# Shaping an antibody against a bacterial dehydratase

An arginine stands out on one strand of the target, a 3-hydroxylacyl-ACP dehydratase from Paracoccaceae, surrounded by aromatic rings from the starting antibody Fv. All structures and outcomes here come from computation, not experiment.

Target: MLEDALDRMPHSGPMRLIESVLASDLDRVRCIATDHRSPTYPLRLGGMLYGATMIEIGAQAAAIHASLHAVGAAHTGLILALTDVVISRDLVESEGRLEVGAERIEGDENGARYRFEVVDGEGVIVSGELLLSMRRRDD

Starting Fv: VH: QVQLQESGPGLVAPSQSLSITCTVSGFSLKNFDINWVRQPPGKGLEWLGMISREGTTSYNSALKSRLSISKDNSKSQVFLKMNSLHTDDTARYYCARSIPYRITYWGQGTTVTVSS VL: DIVLTQSPASLSASVGETVTITCRASGNIELFVAWYQQKQGKSPQLLVYYAKYLKDGVPSRFSGSGSGTQYSLKINSLQPDDFGSYYCQHHYSTTGTFGGGTKLEIK

Structure prediction before any mutation:
């Protein structure tokens, strides 16, 4: 299941799934995801929106937090690992916007481990931990 | 429909223990954090503690030695225990469902009076 | 640990007035603030989260603002239904902290 979700997910590069930052501090960020209710939402597969695909939203929130609080030059992050992933909803049919959070558990200038979650008004859709590698942004 | 309902003893003697049960409906305890909050008569809200959707607990540090929160997901129940009661533990006790960084649903609360 | 200080502790106002309630944190809390309303004899209800976002169904005459350690709840054109107590809350990790509350009474 997780491996299949990773194979189906777009990379975090040019595909933007985060609309805005709601709140952030040194340890965490909360964001609003782009509107998943659109029929053309990029994470849809065969018209359906699967909870496992929401992991990419979590990854983008973590990358935003790392970028917002990076020391020095701008950075980009790559997902090196996912652990402890829990998918609480197989299908996402939320009427309201999705909120995503990332909390830095540990890290240094080379990377960070984040706990993430994607939620709606009915609770958690997906949660887990991810390891980001931090690299200087290419010009 | 999301509902939370507290059930407690009403009147308890000092030095005894308090047990309150929060029965929830309309959602699964596996998906939400449950908070306990109390309010002494005429006074403000005091956060007591919480139990996370994963079962991890945290407590108000001033009260931690006297508090225990547990739950039974299959029965849709959350339990608050408080030991060594004092008269200033008289309050209305709420259980409340939260999503991150905010409480979204409150029970109606149950009043507990600690008196000899 | 973060302490939230609300002011004023009580406030008298007339219907139609505009009031502002403040919440000061003992350390930088970076918009992780919620506001609750509690009417006499009722449970608290969420009004504002992340300092400025209104919960669905809350009238637009309510607004939240602030940054860093200073936060405010503003109520424009007070209605009779707005009288009661107001609380700010800071949730950090798994712990919550309430301000002392502000009682808003009809003048």
């Amino acid at each position: 299941m997780l491996e299949d979700a990773l194979d189906r997910m777009p990379h975090s590069g040019p595909m933007r799934l985060i609309e805005s930052v709601l709140a952030s501090d040194l340890d965490r960020v909360r964001c609003i995801a782009t509107d998943h209710r659109s029929p053309t939402y990029p994470l849809r597969l065969g018209g359906m929106l699967y909870g496992a695909t929401m992991i990419e939203i979590g990854a983008q929130a973590a990358a935003i937090h790392a970028s917002l609080h990076a020391v020095g030059a701008a950075h980009t992050g790559l997902i090196l690992a996912l652990t402890d992933v829990v998918i609480s909803r197989d299908l996402v049919e939320s009427e309201g916007r999705l909120e995503v959070g990332a909390e830095r558990i540990e890290g240094d200038e080379n990377g960070a481990r984040y706990r993430f979650e994607v939620v709606d008004g009915e609770g958690v859709i997906v949660s887990g931990e991810l390891l980001l590698s931090m690299r200087r942004r290419d010009d | 429909q999301v509902q939370l309902q507290e059930s407690g003893p009403g009147l308890v003697a000092p030095s005894q223990s308090l047990s309150i049960t929060c029965t929830v409906s309309g959602f699964s305890l596996k998906n939400f954090d449950i908070n306990w909050v109390r309010q002494p008569p005429g006074k403000g809200l005091e956060w007591l503690g919480m139990i996370s959707r994963e079962g991890t607990t945290s407590y108000n540090s001033a009260l931690k030695s006297r508090l225990s929160i547990s739950k039974d997901n299959s029965k849709s129940q959350v339990f608050l225990k408080m030991n060594s009661l004092h008269t200033d533990d008289t309050a209305r006790y709420y259980c409340a469902r939260s999503i991150p960084y905010r409480i979204t649903y409150w029970g109606q609360g149950t009043t507990v009076t600690v008196s000899s | 640990d973060i302490v939230l200080t609300q002011s004023p502790a009580s406030l008298s106002a007339s219907v139609g007035e505009t009031v502002t309630i403040t919440c000061r944190a003992s350390g930088n809390i970076e918009l992780f603030v919620a506001w609750y309303q509690q009417k006499q004899g009722k449970s608290p209800q969420l009004l504002v989260y992340y300092a400025k976002y209104l919960k669905d169904g809350v009238p637009s005459r309510f607004s939240g603002s602030g940054s860093g350690t200073q936060y405010s709840l503003k109520i424009n054109s007070l209605q009779p239904d707005d009288f009661g107590s107001y609380y700010c809350q800071h949730h950090y990790s798994t712990t919550g902290t309430f301000g002392g509350g502000t009682k808003l009474e009809i003048k």

That arginine is Arg28. Binder residues are marked HC (heavy chain) or LC (light chain) and numbered sequentially along each chain. Unmarked residues belong to the target. Each round modifies the incumbent, the best design so far.

## Round 1

HC Asn31 grazes Ser88 and the Glu122 loop, while LC Glu30 rests against Asp25. Do tyrosine in place of HC Asn31 and leucine in place of LC Glu30 make a better binder?

Prediction: No, a far worse one. No reliable pose emerges, and neither change can be singled out.

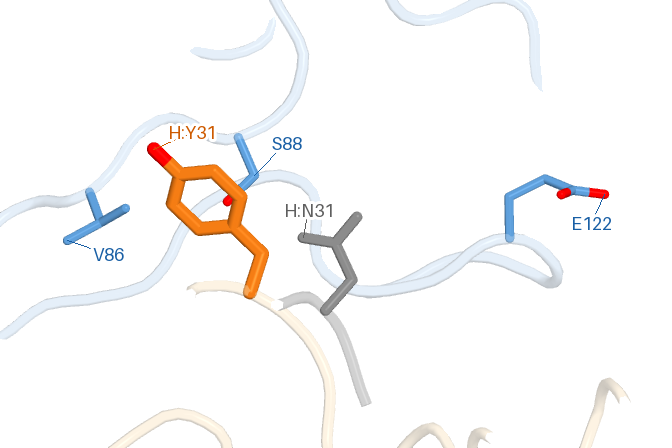
Tyrosine (orange) in place of HC Asn31 (gray), with target Val86, Ser88 and Glu122 (blue). Throughout, dashed lines are the polar contacts of just the one model drawn; the text counts only contacts that most of the models share.

## Round 2

LC Tyr53 lies against Leu22. Would glutamate in its place be worth keeping?

Prediction: Yes, modelled binding improves, and the change is kept. Glutamate still touches Leu22, suggesting that this contact needs no ring, though that does not explain the gain.

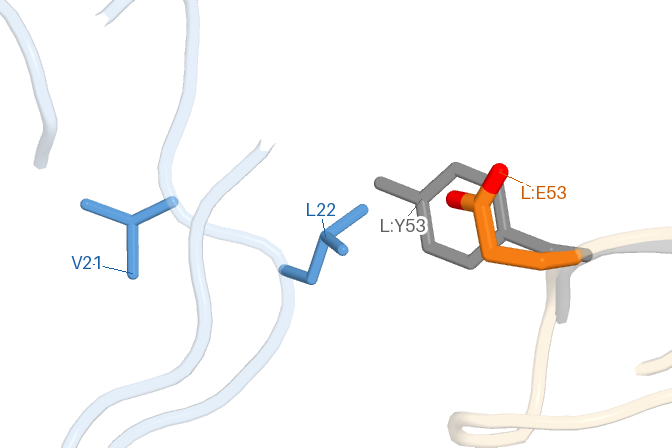
Glutamate in place of LC Tyr53, with Val21 and Leu22.

## Round 3

LC Phe32 covers Ala23, Ser24, Asp25, Arg28 and Arg30, and LC Glu53 meets Leu22. Would histidine in place of LC Phe32 and threonine in place of LC Glu53 alter binding?

Prediction: Yes, it is expected to be much weaker, with no dependable pose. Losing the broad phenyl contact may be responsible, but the changes are not separated.

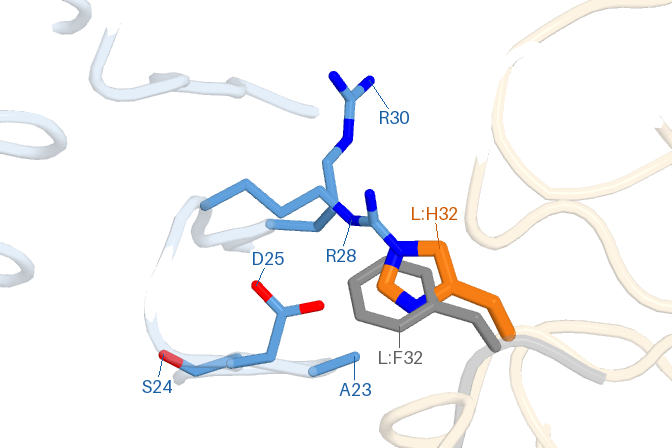
Histidine in place of LC Phe32, overlaid on the earlier pose, with Ala23, Asp25, Arg28 and Arg30.

## Round 4

LC Glu30 sits against Asp25, another acid. How does histidine in its place affect affinity?

Prediction: The computed effect is about null, so the incumbent stays. Histidine also contacts Asp25, suggesting that the neighbouring acids cost little.

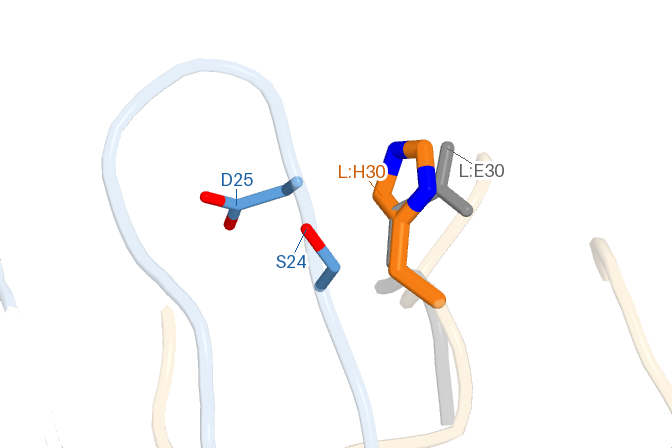
Histidine in place of LC Glu30, with Ser24 and Asp25.

## Round 5

HC Asn31 skims the Glu122 loop, while HC Arg53 forms a salt bridge with Glu117 and touches Val124. What do arginine in place of HC Asn31 and tyrosine in place of HC Arg53 do to the bound state?

Prediction: The modelled complex is stabilised, and both changes carry forward. HC Arg31 contacts Gly123, Val124 and, despite their like charges, Arg89, while its backbone hydrogen-bonds to that of Val124. HC Tyr53 hydrogen-bonds to Arg115 and Glu117 and lies against Val124 and Ser127. Elsewhere, target Arg97 gains a hydrogen bond with LC Tyr49 and a salt bridge with LC Glu53. This wider network probably helps, but the credit belongs to the pair.

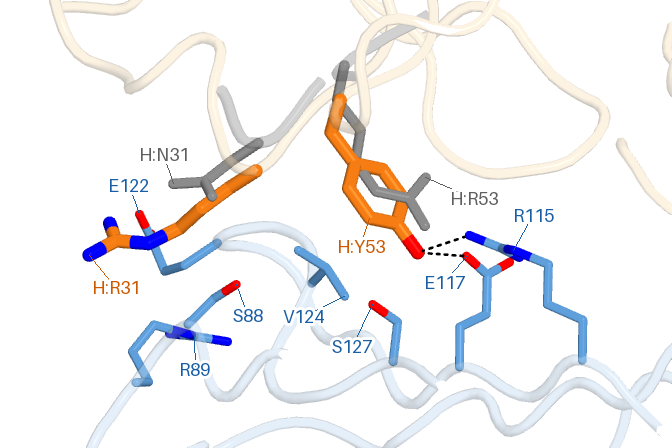
Arginine in place of HC Asn31 and tyrosine in place of HC Arg53, with Arg89, Arg115, Glu117 and Val124.

## Round 6

HC Tyr101 leans on Arg28 and Arg30, hydrogen-bonding to the former, while LC Leu31 brushes Leu22 and Ala23. Do lysine in place of HC Tyr101 and proline in place of LC Leu31 improve the binder?

Prediction: No, it becomes far worse and cannot be reliably placed. Lysine might repel the arginines, or proline might distort its loop.

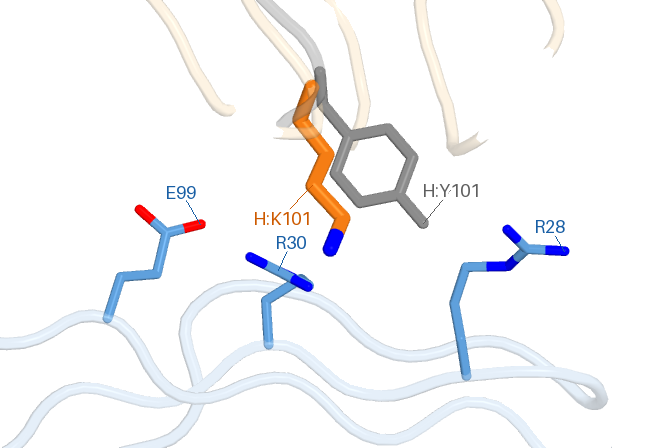
Lysine in place of HC Tyr101, overlaid on the earlier pose, with Arg28, Arg30 and Glu99.

## Round 7

LC Phe32 contacts Ala23, Asp25, Arg28 and Arg30. Would tyrosine in its place be worth adopting?

Prediction: No, computed binding declines sharply. Tyrosine retains only Ala23 and Arg28, and HC Tyr101 loses its packing against Arg28. The added hydroxyl seems to fit poorly here.

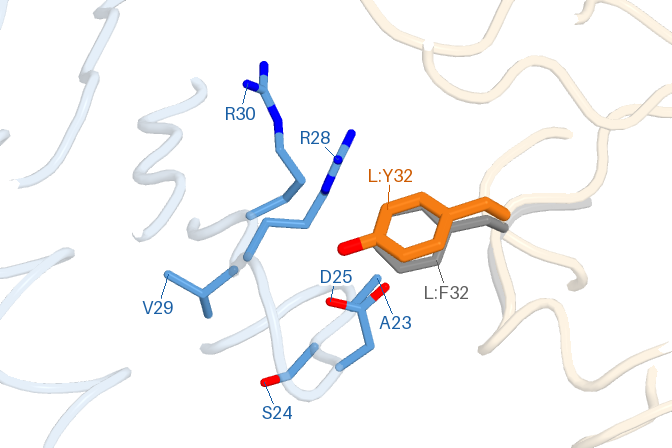
Tyrosine in place of LC Phe32, with Ala23, Asp25, Arg28 and Arg30.

## Round 8

HC Glu54 forms a salt bridge with Arg115. With tyrosine in its place, would the Fv bind any differently?

Prediction: No, essentially no difference is expected, and glutamate stays. Tyrosine hydrogen-bonds to Arg115 and rests against it, apparently an even trade for the charge pair.

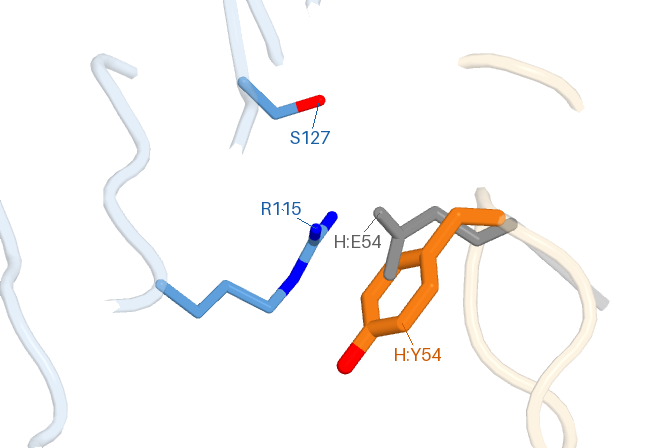
Tyrosine in place of HC Glu54, with Arg115 and Ser127.

## Round 9

HC Tyr53 links Arg115 and Glu117, and LC Phe32 spans the patch around Arg28. How do phenylalanine in place of HC Tyr53 and tyrosine in place of LC Phe32 affect affinity?

Prediction: The computed effect is strongly negative. HC Phe53, lacking the hydroxyl, keeps only Val124, and LC Tyr32 again holds just Ala23 and Arg28. HC Arg31 and LC Tyr50 also lose packing. Because LC Tyr32 is very costly alone, the share due to HC Phe53 is unclear.

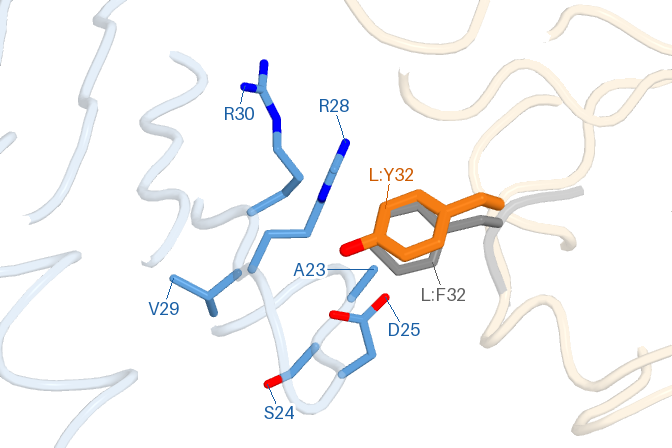
Tyrosine in place of LC Phe32, with Ala23, Asp25, Arg28 and Arg30.

## Round 10

HC Arg31 engages Arg89, Gly123 and Val124, and HC Pro100 abuts Arg30. What happens to the bound state with leucine in place of HC Arg31 and serine in place of HC Pro100?

Prediction: The modelled complex is greatly destabilised. Without a trustworthy pose, contacts cannot tell us why.

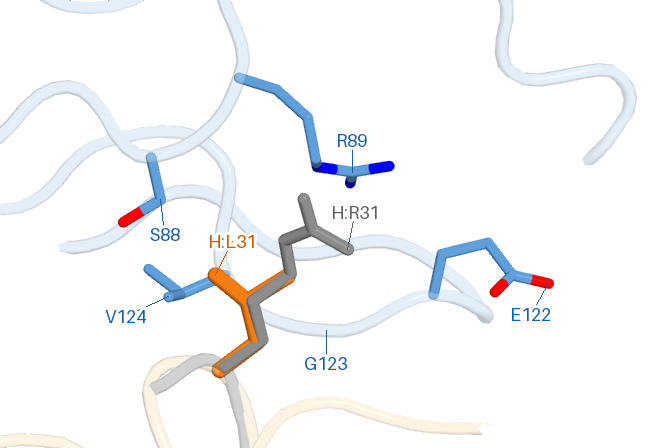
Leucine in place of HC Arg31, overlaid on the earlier pose, with Arg89, Gly123 and Val124.

## Round 11

HC Arg31 lies against Arg89, Gly123 and Val124, and LC Glu30 against Asp25. Do histidine in place of HC Arg31 and glutamine in place of LC Glu30 make a better binder?

Prediction: No, a far worse one, lacking a credible pose. LC position 30 tolerates histidine, so suspicion leans toward the lost arginine, but neither change is tested alone.

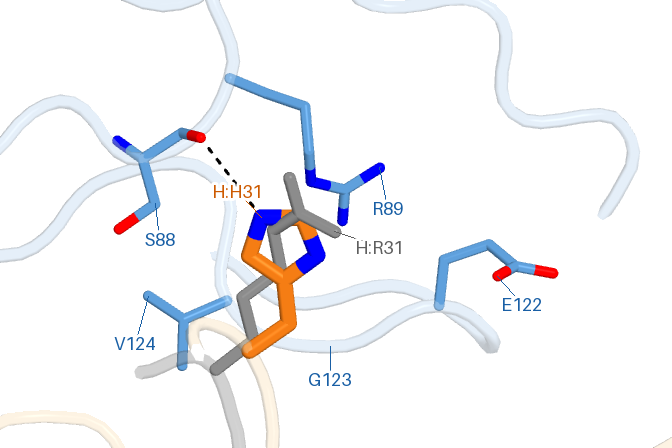
Histidine in place of HC Arg31, with Arg89, Gly123 and Val124.

## Round 12

HC Tyr53 hydrogen-bonds to Arg115 and Glu117 and covers Val124 and Ser127. Would glutamate in its place be worth keeping?

Prediction: No, modelled binding falls steeply. Glutamate scarcely reaches Val124, and HC Arg31 loses its packing there too. The missing ring and hydrogen bonds are likely causes, perhaps alongside repulsion from Glu117.

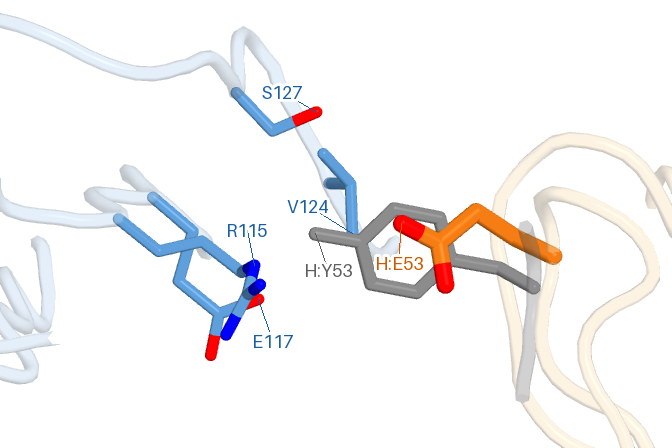
Glutamate in place of HC Tyr53, with Arg115, Glu117, Val124 and Ser127.

## Round 13

HC Pro100 presses against Arg30, and LC Tyr92 against Arg28. Would alanine in place of HC Pro100 and asparagine in place of LC Tyr92 alter binding?

Prediction: Yes, stronger binding is expected, and both join the incumbent. The smaller residues only brush those arginines, while HC Ile99 gains contact with Val119. HC Tyr101 loses its hydrogen bond to Arg28, and the LC links to target Arg97 disappear. The loops may settle more comfortably, but the contacts do not clearly explain the gain.

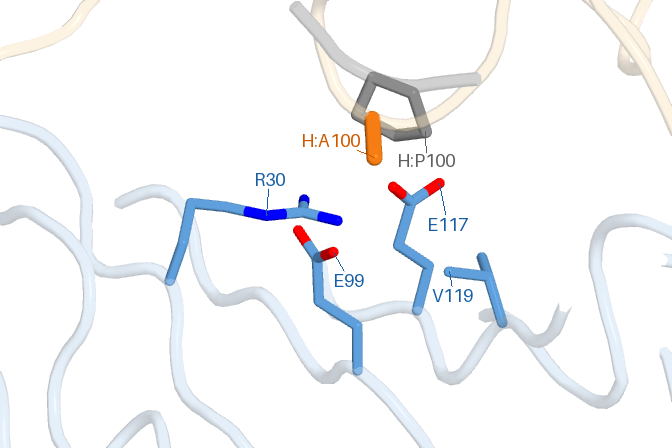
Alanine in place of HC Pro100, with Arg30, Glu99, Glu117 and Val119.

## Round 14

HC Phe32 rests on Glu122 and Gly123, while LC Phe32 covers the Arg28 patch. How do leucine in place of HC Phe32 and asparagine in place of LC Phe32 affect affinity?

Prediction: The computed effect is negative. Leucine preserves its contacts, but asparagine merely grazes Ala23 and Asp25. HC Tyr101 loses its packing against Arg28 and Arg30, and LC His91 its backbone hydrogen bond to Arg28. This suggests, without proving, that the LC ring is the greater loss.

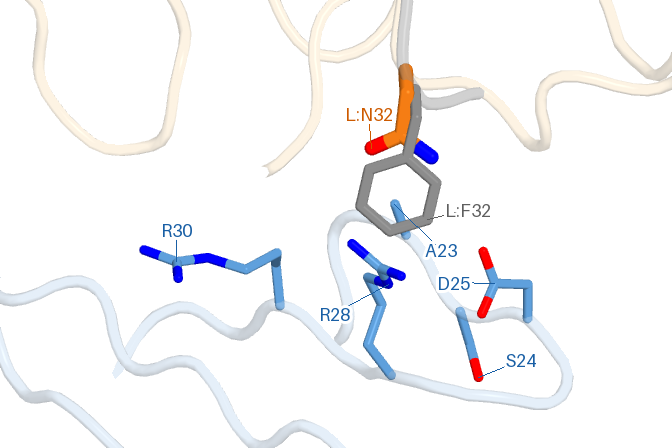
Asparagine in place of LC Phe32, with Ala23, Asp25, Arg28 and Arg30.

## Round 15

HC Phe32 still meets Glu122 and Gly123. What does valine in its place do to the bound state?

Prediction: Modelled stability is essentially unaltered, so phenylalanine stays. Valine hardly reaches the loop, and LC His91 loses its bond to Arg28. New contacts may compensate: HC Ile99 meets Glu122 and Gly123, and HC Arg97 hydrogen-bonds to the backbone of Gly121.

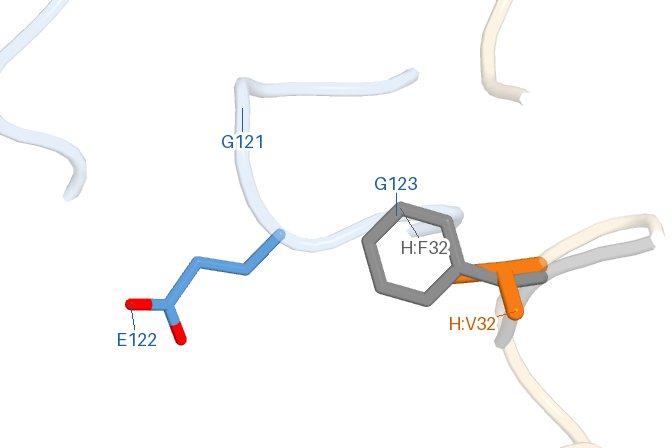
Valine in place of HC Phe32, with Gly121, Glu122 and Gly123.

## What this target wants

The best design is that of round 13, predicted to bind far better than the start. It carries HC Arg31, HC Tyr53, HC Ala100, LC Glu53 and LC Asn92.

Final Fv: VH: QVQLQESGPGLVAPSQSLSITCTVSGFSLKRFDINWVRQPPGKGLEWLGMISYEGTTSYNSALKSRLSISKDNSKSQVFLKMNSLHTDDTARYYCARSIAYRITYWGQGTTVTVSS VL: DIVLTQSPASLSASVGETVTITCRASGNIELFVAWYQQKQGKSPQLLVYYAKELKDGVPSRFSGSGSGTQYSLKINSLQPDDFGSYYCQHHNSTTGTFGGGTKLEIK

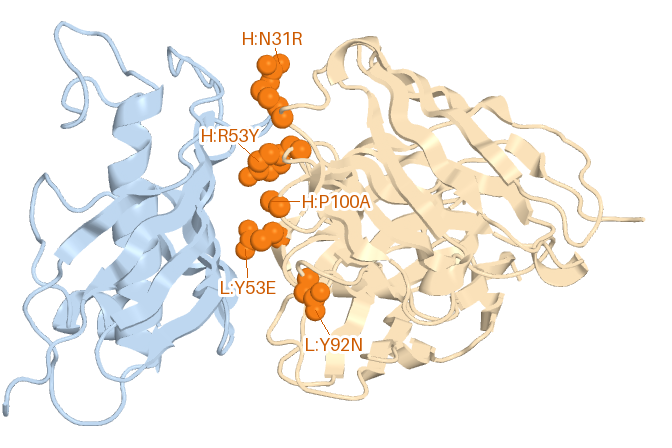
The final complex, with the target pale blue, the binder pale orange and side chains that differ from the start as orange spheres.

The predictions favor aromatic cover over Arg28 and Arg30, supplied by LC Phe32 and HC Tyr101. Nearby, LC Tyr50 hydrogen-bonds to Arg30 and Glu99, and HC Arg102 pairs with Glu99, though neither is varied. Around Val124, the preferred combination is HC Arg31 with HC Tyr53, whose hydroxyl can bond to both basic Arg115 and acidic Glu117.

Glutamate is favored over tyrosine at LC position 53, as are smaller side chains, taken together, at HC position 100 and LC position 92. LC position 30 and HC positions 32 and 54 each tolerate an alternative without benefit.

The predictions argue most directly against tyrosine at LC position 32 and glutamate at HC position 53. Paired changes also counsel caution about other polar replacements for LC Phe32, and about giving up HC Arg31 or HC Tyr101.